The starting design is a 117-residue nanobody (VHH) modelled against a PIN domain-containing protein from the Parcubacteria group, with all three of its CDR loops on the target. The structures and binding effects described here are computed predictions, not measurements.

Target sequence: MRKRVSRIMAKKQTMYLETSVISAYFDFWKGNPPQQRYTRQFWKEIVPHHRVYISDICLQELSQAQEEWYRNYLDILRDIEIITATMTVNILARKYVSAGIIPKNKLNDANHLAIASLHRMDFLVSWNQEHIVRPHKIHQVIVFNRSQNIHIPTIVKPSDFL

Starting nanobody sequence: QVQLVESGGGLVQSGDSLRLSCTASGRTLFIAIMGWYRQAPGKRRELVADIDIDGDTDYADSVKGRFTISRDNTKDTVYLQMNSLKPEDTAVYYCNAEKLYTGAQYWGKGTQVTVSS

This is the structural model for those sequences.
């Protein structure tokens, strides 16, 4: 391992996980086996090197699952810090919608972006390639956050670390 | 998968300058050490310069003072500015990405640089 890599790894960067990174660990519907494998590898090899957060928005979304599945989600989240979404977060999320970055019916996706931005996360990690991890959407967030003097998280998929 | 695309190579005269570019996919500049390697005919591939996610750089002794590695995060692009080129700089130059936590390495296809006397 290069000497510089060891120094970078000792610096624990922050990471906010959007809901899909939790749910994909289990893939209870067997909908995406490659995504599940990448997610489990991400949790094993990447998560321990970062200061990792989720939010009450994540818990709300996960709670819509069957009780057995929800208990499994909570088990992997046992030691993960939880951010409470504030009114300020919701205001920024609505600005993302008004700017056309996130569709009106996907306000929770906008909330994830807003949390990662306002809490100054180094990374926002998500499998949501339709509304979050898409080159055009990422560019729109960069331009918007810069115009508002808001921190710009690096928006990536779990597999991007591997 | 990481995609790395080099450009900017060519034929130049001794003393000239060239600027190589490497565009990376998937926000790789933020999660990998980016580097330039070169391989001359009959020689092993050698590190020329690298740059980490914090912008810290390192150089081979043979190019210090003449080459500069830099990055533009808004374009997902790493550059190698090569000044005062010499015939011994003639090689295929490869872009490299080394993932921080897994050590996985990804390579571009390379771009030829030829320096005539």

Numbering is sequential along each chain and follows no antibody scheme. In CDR1, binder Arg27 rests on target Val156, binder Phe30 on target Thr154, and binder Ile31 on target Phe123, Asp160 and Phe161. The acidic CDR2 faces the target's basic N-terminal segment: binder Asp50, Asp52 and Asp54, together with Glu98 of CDR3, form salt bridges among target Arg2, Arg4 and Lys11. Also in CDR3, binder Tyr101 sits among target Met9, Ile46, His49 and His50. Each candidate is built on and compared with the best design so far, called the template, which is initially this starting design.

For the p.Ile33Phe/p.Ile53Glu variant, we would expect binding to be much weaker than the template's. In the template, binder Ile33 grazes target Arg2, Arg4 and Val5, and binder Ile53 lies against target Ile8. The candidate cannot be placed reliably on the target. A bulky ring at 33 or another charge in the acidic CDR2 could be responsible, but their effects are not separated.

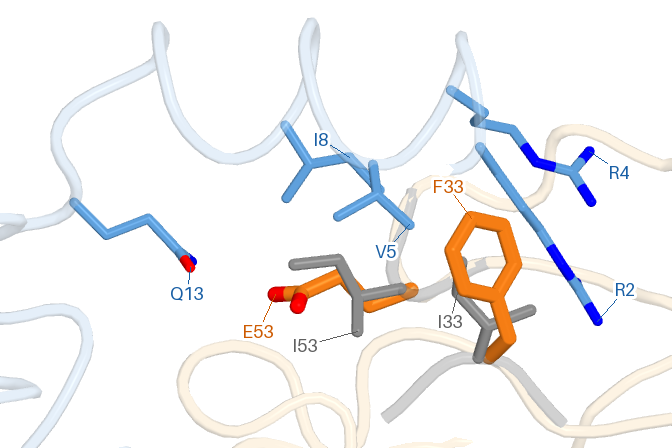
Close-up of p.Ile33Phe/p.Ile53Glu laid onto the template's pose, with old side chains in gray, new ones in orange, and target Arg2, Arg4, Val5, Ile8 and Gln13 in blue. Dashes in these pictures mark polar contacts in a single prediction; the description keeps to bonds found in a majority of the models.

With p.Ile51Tyr/p.Asp52Lys, the predicted affinity declines. Binder Asp52 loses its salt bridge to target Arg4 and its packing against target Arg4 and Ile8, while binder Ile51 has only a marginal contact to give up. Neither new side chain holds a consistent contact, and the nanobody shifts. A lysine facing an arginine plausibly turns attraction into repulsion, although the tyrosine may contribute.

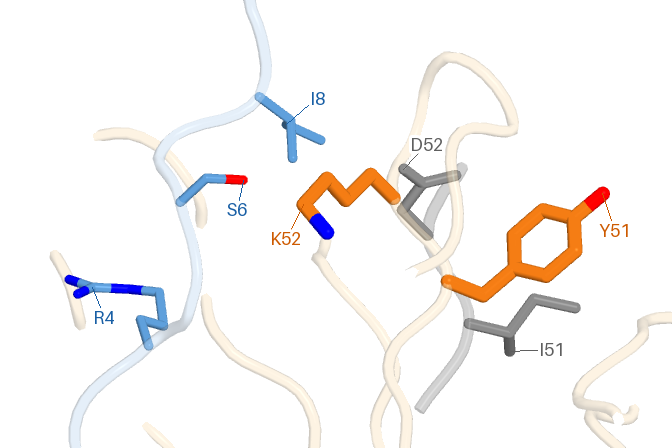
The p.Ile51Tyr/p.Asp52Lys changes beside target Arg4, Ser6 and Ile8.

The p.Asp52Asn/p.Tyr101Trp pair is predicted to weaken binding greatly. It removes the charge that pairs with target Arg4 and replaces the tyrosine that hydrogen-bonds to target His50 with a larger ring. No dependable pose emerges, so the new contacts are unknown and either change could be the cause.

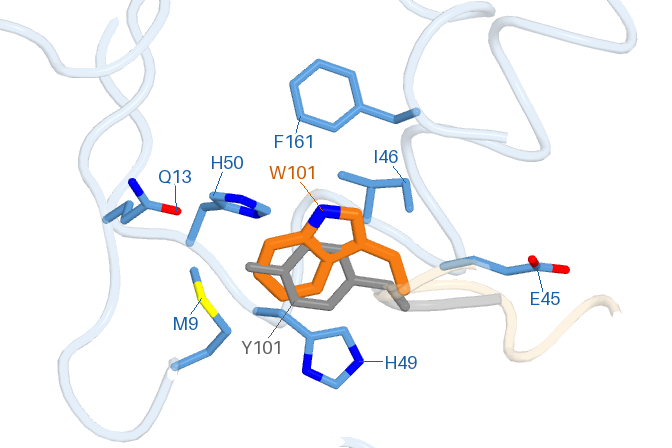
The p.Tyr101Trp change among target Met9, Ile46, His49 and His50.

Judged against the template, p.Phe30Tyr confers sharply diminished binding in the model. The binder's ring leaves target Thr154 for target His50, Phe123 and Phe161, and gains hydrogen bonds to target Gln13 and His50. Meanwhile binder Ile31 loses target Phe123 and Asp160, and binder Arg27 slips off target Val156. The added hydroxyl seems to rearrange CDR1 at a cost that its new contacts do not repay.

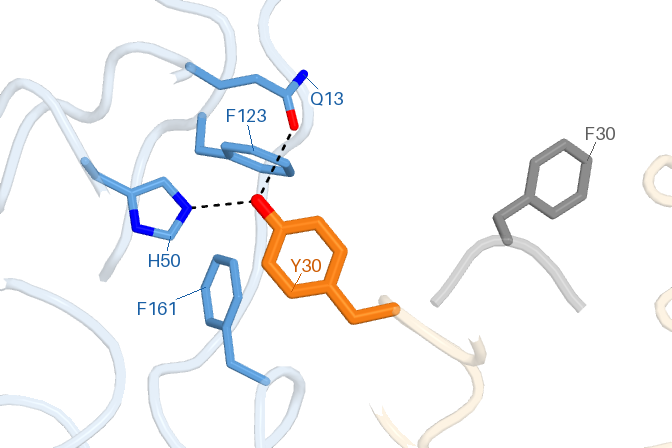
The p.Phe30Tyr change, with the old binder laid onto the new pose, near target Gln13, His50, Phe123 and Phe161.

In the modelled complex, p.Ile33Val is a strongly affinity-reducing change. Binder Ile33 only brushes target Arg2, Arg4 and Val5, yet trimming it by one carbon leaves the nanobody without a reliable placement. Such light contacts do not explain so large a loss.

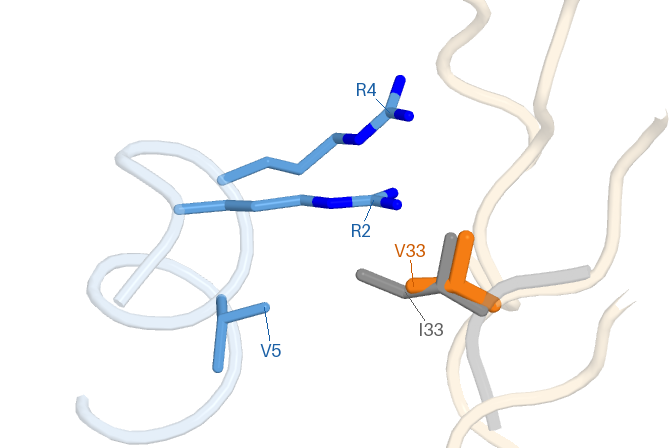
The p.Ile33Val variant laid onto the template's pose, with target Arg2, Arg4 and Val5.

For p.Tyr101Phe, we would expect far weaker binding than the template's. Phenylalanine retains the ring but lacks the hydroxyl available to hydrogen-bond with target His50, and the candidate's pose is uncertain. Because this change stands alone, it suggests that the site needs tyrosine's polar tip as well as its aromatic surface.

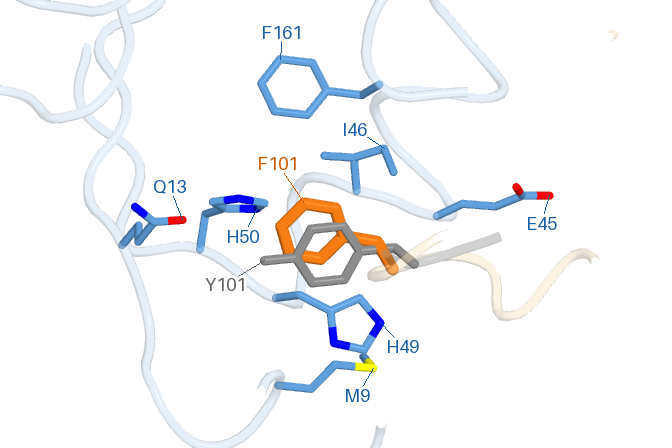
The p.Tyr101Phe change among target Met9, Ile46, His49 and His50.

For the p.Ile31Val/p.Glu98Leu variant, the computed affinity improves. Binder Val31 keeps target Asp160 and Phe161 but releases target Phe123, and binder Leu98 trades a salt bridge with target Arg2 for a glancing contact with target Val5. Elsewhere, binder Ile53 loses its packing on target Ile8, while binder Arg27 gains target Ile138 and Asp160 and a hydrogen bond to the backbone of target Ile155. Better seating of CDR1 may explain the gain, though neither change can be credited alone. Both enter the template.

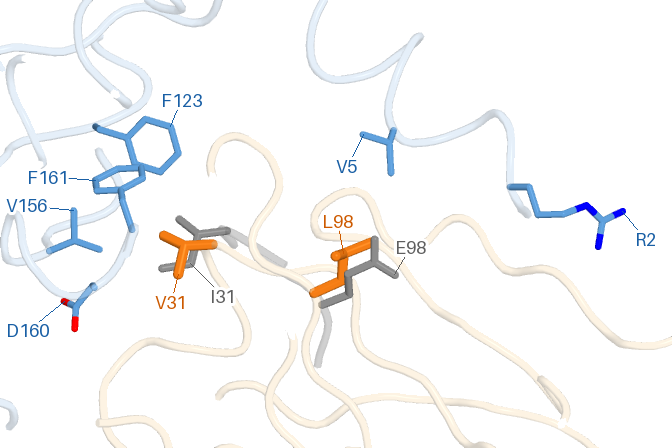
The p.Ile31Val/p.Glu98Leu changes with target Arg2, Val5, Phe123, Asp160 and Phe161.

The p.Thr57Ile/p.Thr102His pair greatly weakens predicted binding. In the template, binder Thr57 scarcely reaches target Arg4, whereas binder Thr102 fits against target Glu45 and Leu162. Histidine may be too large for that space, but the candidate has no trustworthy pose, and the change at 57 cannot be ruled out.

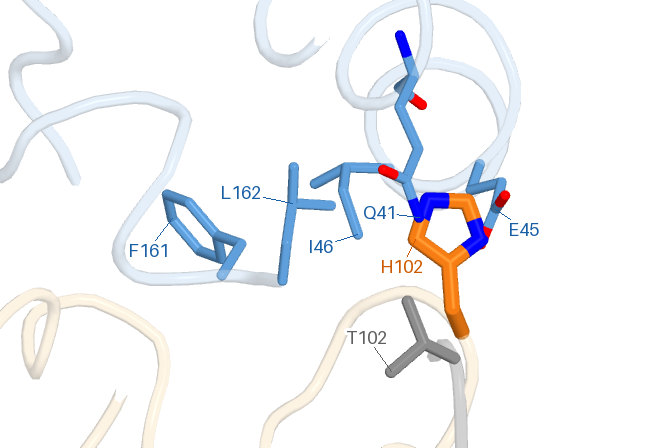
The p.Thr102His change laid onto the template's pose, near target Gln41, Glu45, Ile46 and Leu162.

Relative to the template, p.Asp50Tyr/p.Asp54Phe confers diminished binding in the prediction. Aromatic contacts replace the salt bridges to target Arg4 and Lys11. Binder Tyr50 lies against target Met1 and Arg4, hydrogen-bonding to the latter, and binder Phe54 covers target Ile8, Lys11 and Gln13. Despite some gains elsewhere, binder Arg27 loses target Ile138, and binder Val31 and Lys99 lose contacts with target Asp160. On this template, the new packing appears to come at the expense of the hold on the target's C-terminal end.

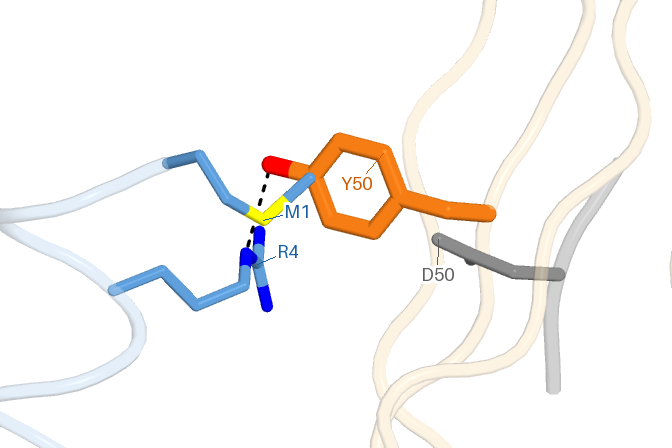
The p.Asp50Tyr change beside target Met1 and Arg4.

For the modelled complex, p.Arg27Val/p.Asp52Leu is a strongly affinity-reducing pair. Binder Val27 keeps no stable contact where arginine reaches target Ile138, Val156, Asp160 and the Ile155 backbone. Binder Leu52 still lies against target Arg4 and Ile8 but cannot form a salt bridge. Lost reach and lost charge are both plausible causes.

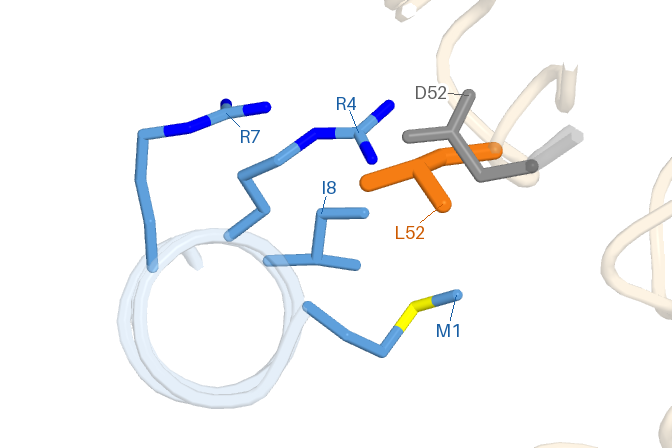
The p.Asp52Leu change with target Met1, Arg4, Arg7 and Ile8.

With p.Asp54Phe alone, we would expect binding to be much weaker than the template's. The salt bridge to target Lys11 disappears, and the ring settles on target Gln13, Asp122 and Phe123, a different site from the one it takes alongside binder Tyr50. Binder Arg27 loses target Ile138, Ile155 and Val156, suggesting that this placement unsettles CDR1.

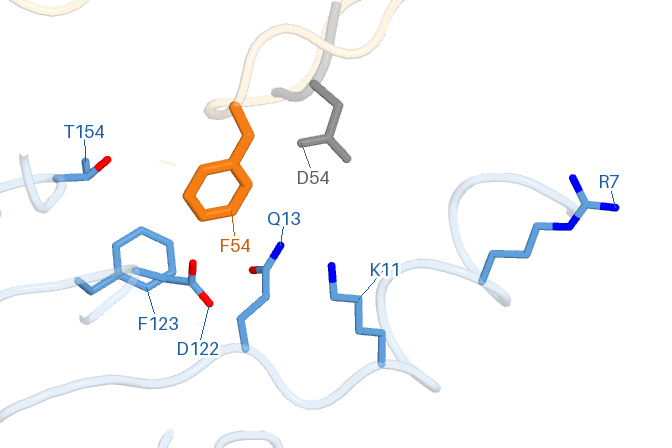
The p.Asp54Phe change with target Lys11, Gln13, Asp122 and Phe123.

For p.Asp50Tyr alone, the predicted affinity declines steeply. Binder Tyr50 lies against target Met1 and Arg4, which here apparently fails to compensate for the lost salt bridge to that arginine. Each aromatic change thus fares worse alone than the two do together, so their effects are not additive.

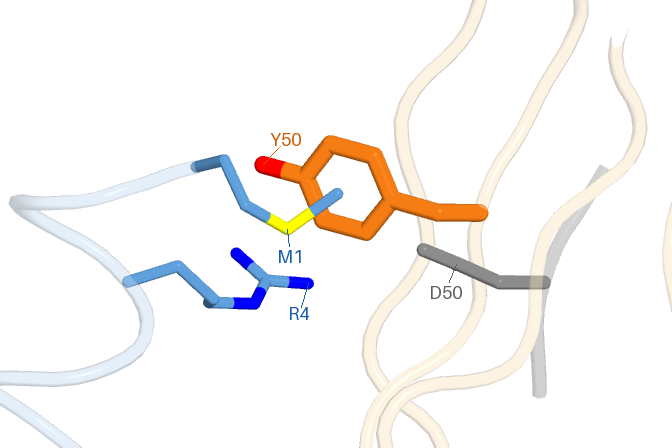
The p.Asp50Tyr change next to target Met1 and Arg4.

The p.Asp50Val/p.Asp54Gln pair is computed to weaken binding severely. It removes the charges that pair with target Arg4 and Lys11, and no reliable pose is found. These neutral side chains may offer too little packing in return.

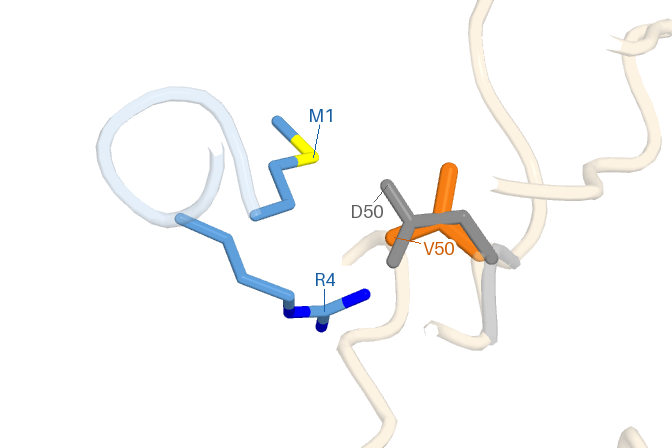
The p.Asp50Val change laid onto the template's pose, with target Met1 and Arg4.

Judged against the template, p.Ile53Gln confers improved predicted binding. Binder Ile53 only skims target Gln13, and its replacement only skims target Ile8. A polar side chain may suit this lightly engaged position, but the contacts do not account for the gain. Binder Gln53 joins Val31 and Leu98 in the template.

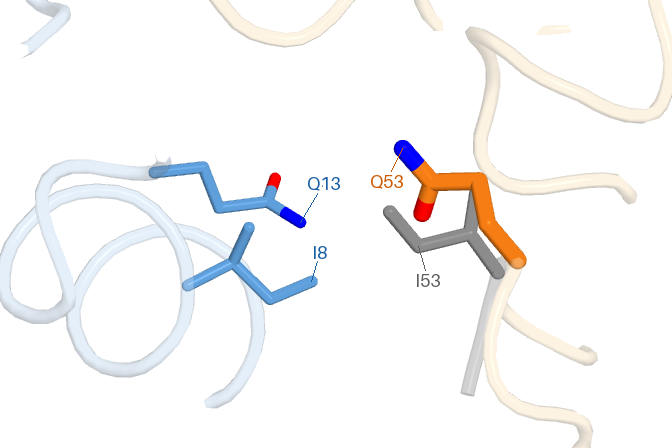
The p.Ile53Gln change near target Ile8 and Gln13.

In the computed complex, p.Asp58Tyr/p.Lys99Phe is a strongly affinity-reducing combination. Binder Asp58 has little contact with target Arg4, but binder Lys99 hydrogen-bonds to the backbone of target Asp160 and lies along target Leu162. Disturbing that attachment is a possible cause, although the candidate's pose is unresolved and neither change is tested alone.

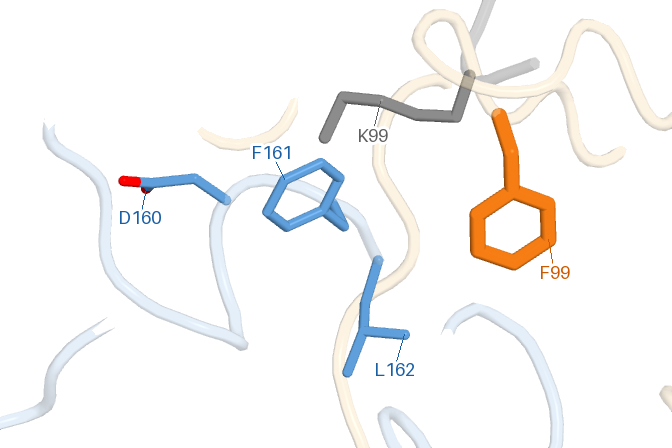
The p.Lys99Phe change beside target Asp160, Phe161 and Leu162.

For p.Val31Ile/p.Leu98Glu, which restores two starting residues, we would expect binding to be far weaker than the template's. Binder Ile31 regains target Phe123, and binder Glu98 forms a salt bridge, now with target Arg4. The nanobody shifts, however, separating binder Ile33, Asp54 and Leu100 from target Ile8, Lys11 and Val5, respectively. This supports the binder's Val31 and Leu98 as a pair and shows that a new salt bridge need not help the interface as a whole.

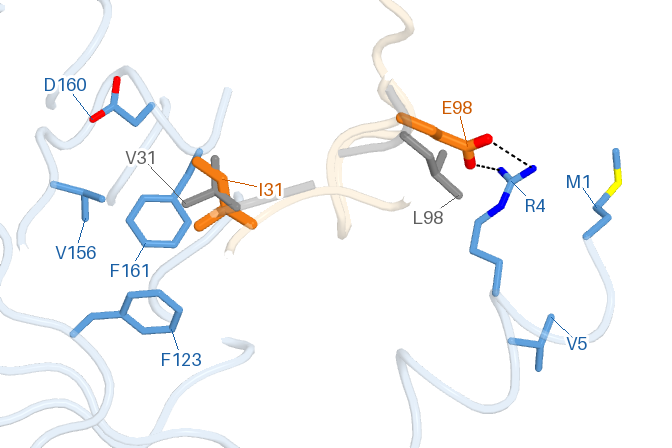
The p.Val31Ile/p.Leu98Glu changes with target Arg4, Val5, Phe123, Asp160 and Phe161.

With p.Arg27Lys/p.Leu98Ala, the modelled affinity falls sharply. Lysine keeps the charge of binder Arg27 but lacks its flat guanidinium group, which may matter for the contacts with target Ile138, Ile155, Val156 and Asp160. Alanine shortens a side chain that lightly meets target Val5. The candidate has no dependable pose, and the two effects remain entangled.

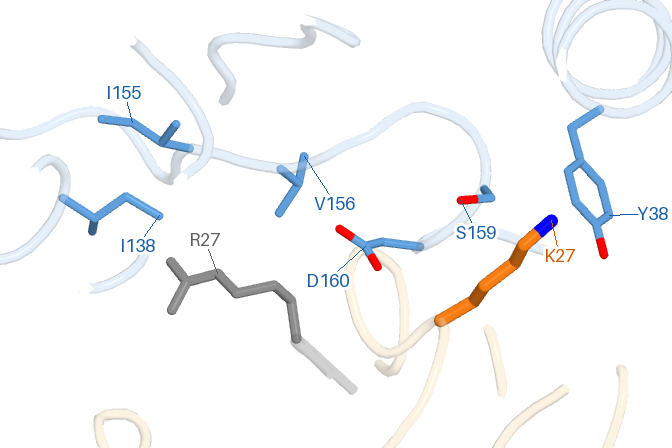
The p.Arg27Lys change laid onto the template's pose, with target Ile138, Ile155, Val156 and Asp160.

Applied to the template carrying Gln53, p.Asp50Tyr/p.Asp54Phe is predicted to strengthen binding. The salt bridges to target Arg4 and Lys11 again give way to packing, with binder Tyr50 on target Met1 and Arg4, and binder Phe54 on target Ile8, Lys11 and Gln13. Aromatic rings can lie along the long side chains of arginine and lysine, so a basic surface need not be met only by acids. This time no contacts are lost elsewhere, and binder Ile33 gains target Met1. The earlier candidate with this pair differs only at binder position 53, suggesting that glutamine there lets CDR2 accommodate both rings. Both changes are kept.

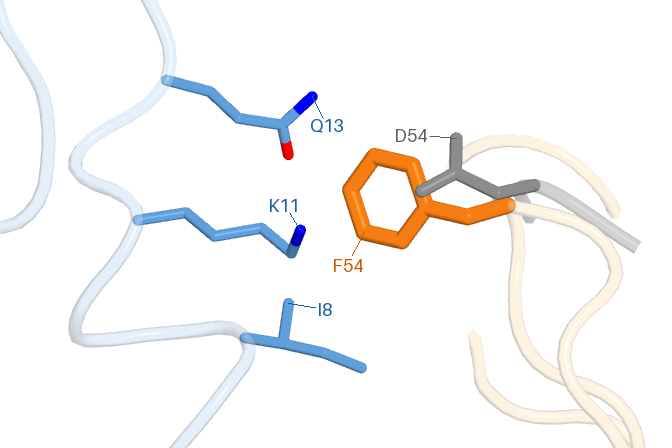
The p.Asp54Phe change against target Ile8, Lys11 and Gln13.

The best design overall is p.Ile31Val/p.Asp50Tyr/p.Ile53Gln/p.Asp54Phe/p.Glu98Leu. It is predicted to bind far better than the starting nanobody, and its interface is modelled with confidence.

Final nanobody sequence: QVQLVESGGGLVQSGDSLRLSCTASGRTLFVAIMGWYRQAPGKRRELVAYIDQFGDTDYADSVKGRFTISRDNTKDTVYLQMNSLKPEDTAVYYCNALKLYTGAQYWGKGTQVTVSS

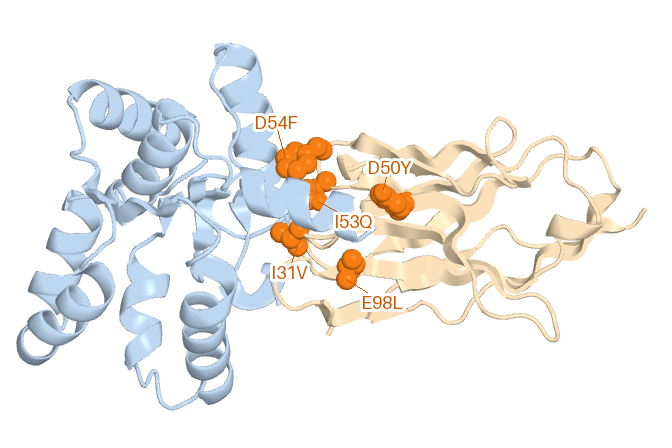
The whole final complex, with the target in pale blue, the binder in pale orange, and side chains that differ from the start as orange spheres.

The predictions favor a binder that holds both ends of the target chain at once. Toward the target's C-terminus, they favor a long, hydrogen-bonding arginine at binder position 27, phenylalanine over tyrosine at 30, and the small Val31 in combination with the nonpolar Leu98. Binder Lys99 and Tyr106 hydrogen-bond to the backbone of target Asp160 and Leu162, respectively, with the compact binder Thr102 alongside. At binder position 101, the site around target His50 favors tyrosine with its hydroxyl intact.

Along the target's N-terminal segment, the predictions favor a mixture of charge and packing. Binder Asp52 and Asp56 pair with target Arg4, while the aliphatic binder residues Ile33, Leu98 and Leu100 cover target Met1, Val5 and Ile8. Aromatic residues at binder positions 50 and 54 help only when introduced together and with Gln53 present. The predictions argue against shortening binder Ile33, adding a hydroxyl at 30 or removing the one at 101. Replacing binder Arg27, Asp52, Lys99 or Thr102 is also disfavored, though that evidence comes only from paired changes.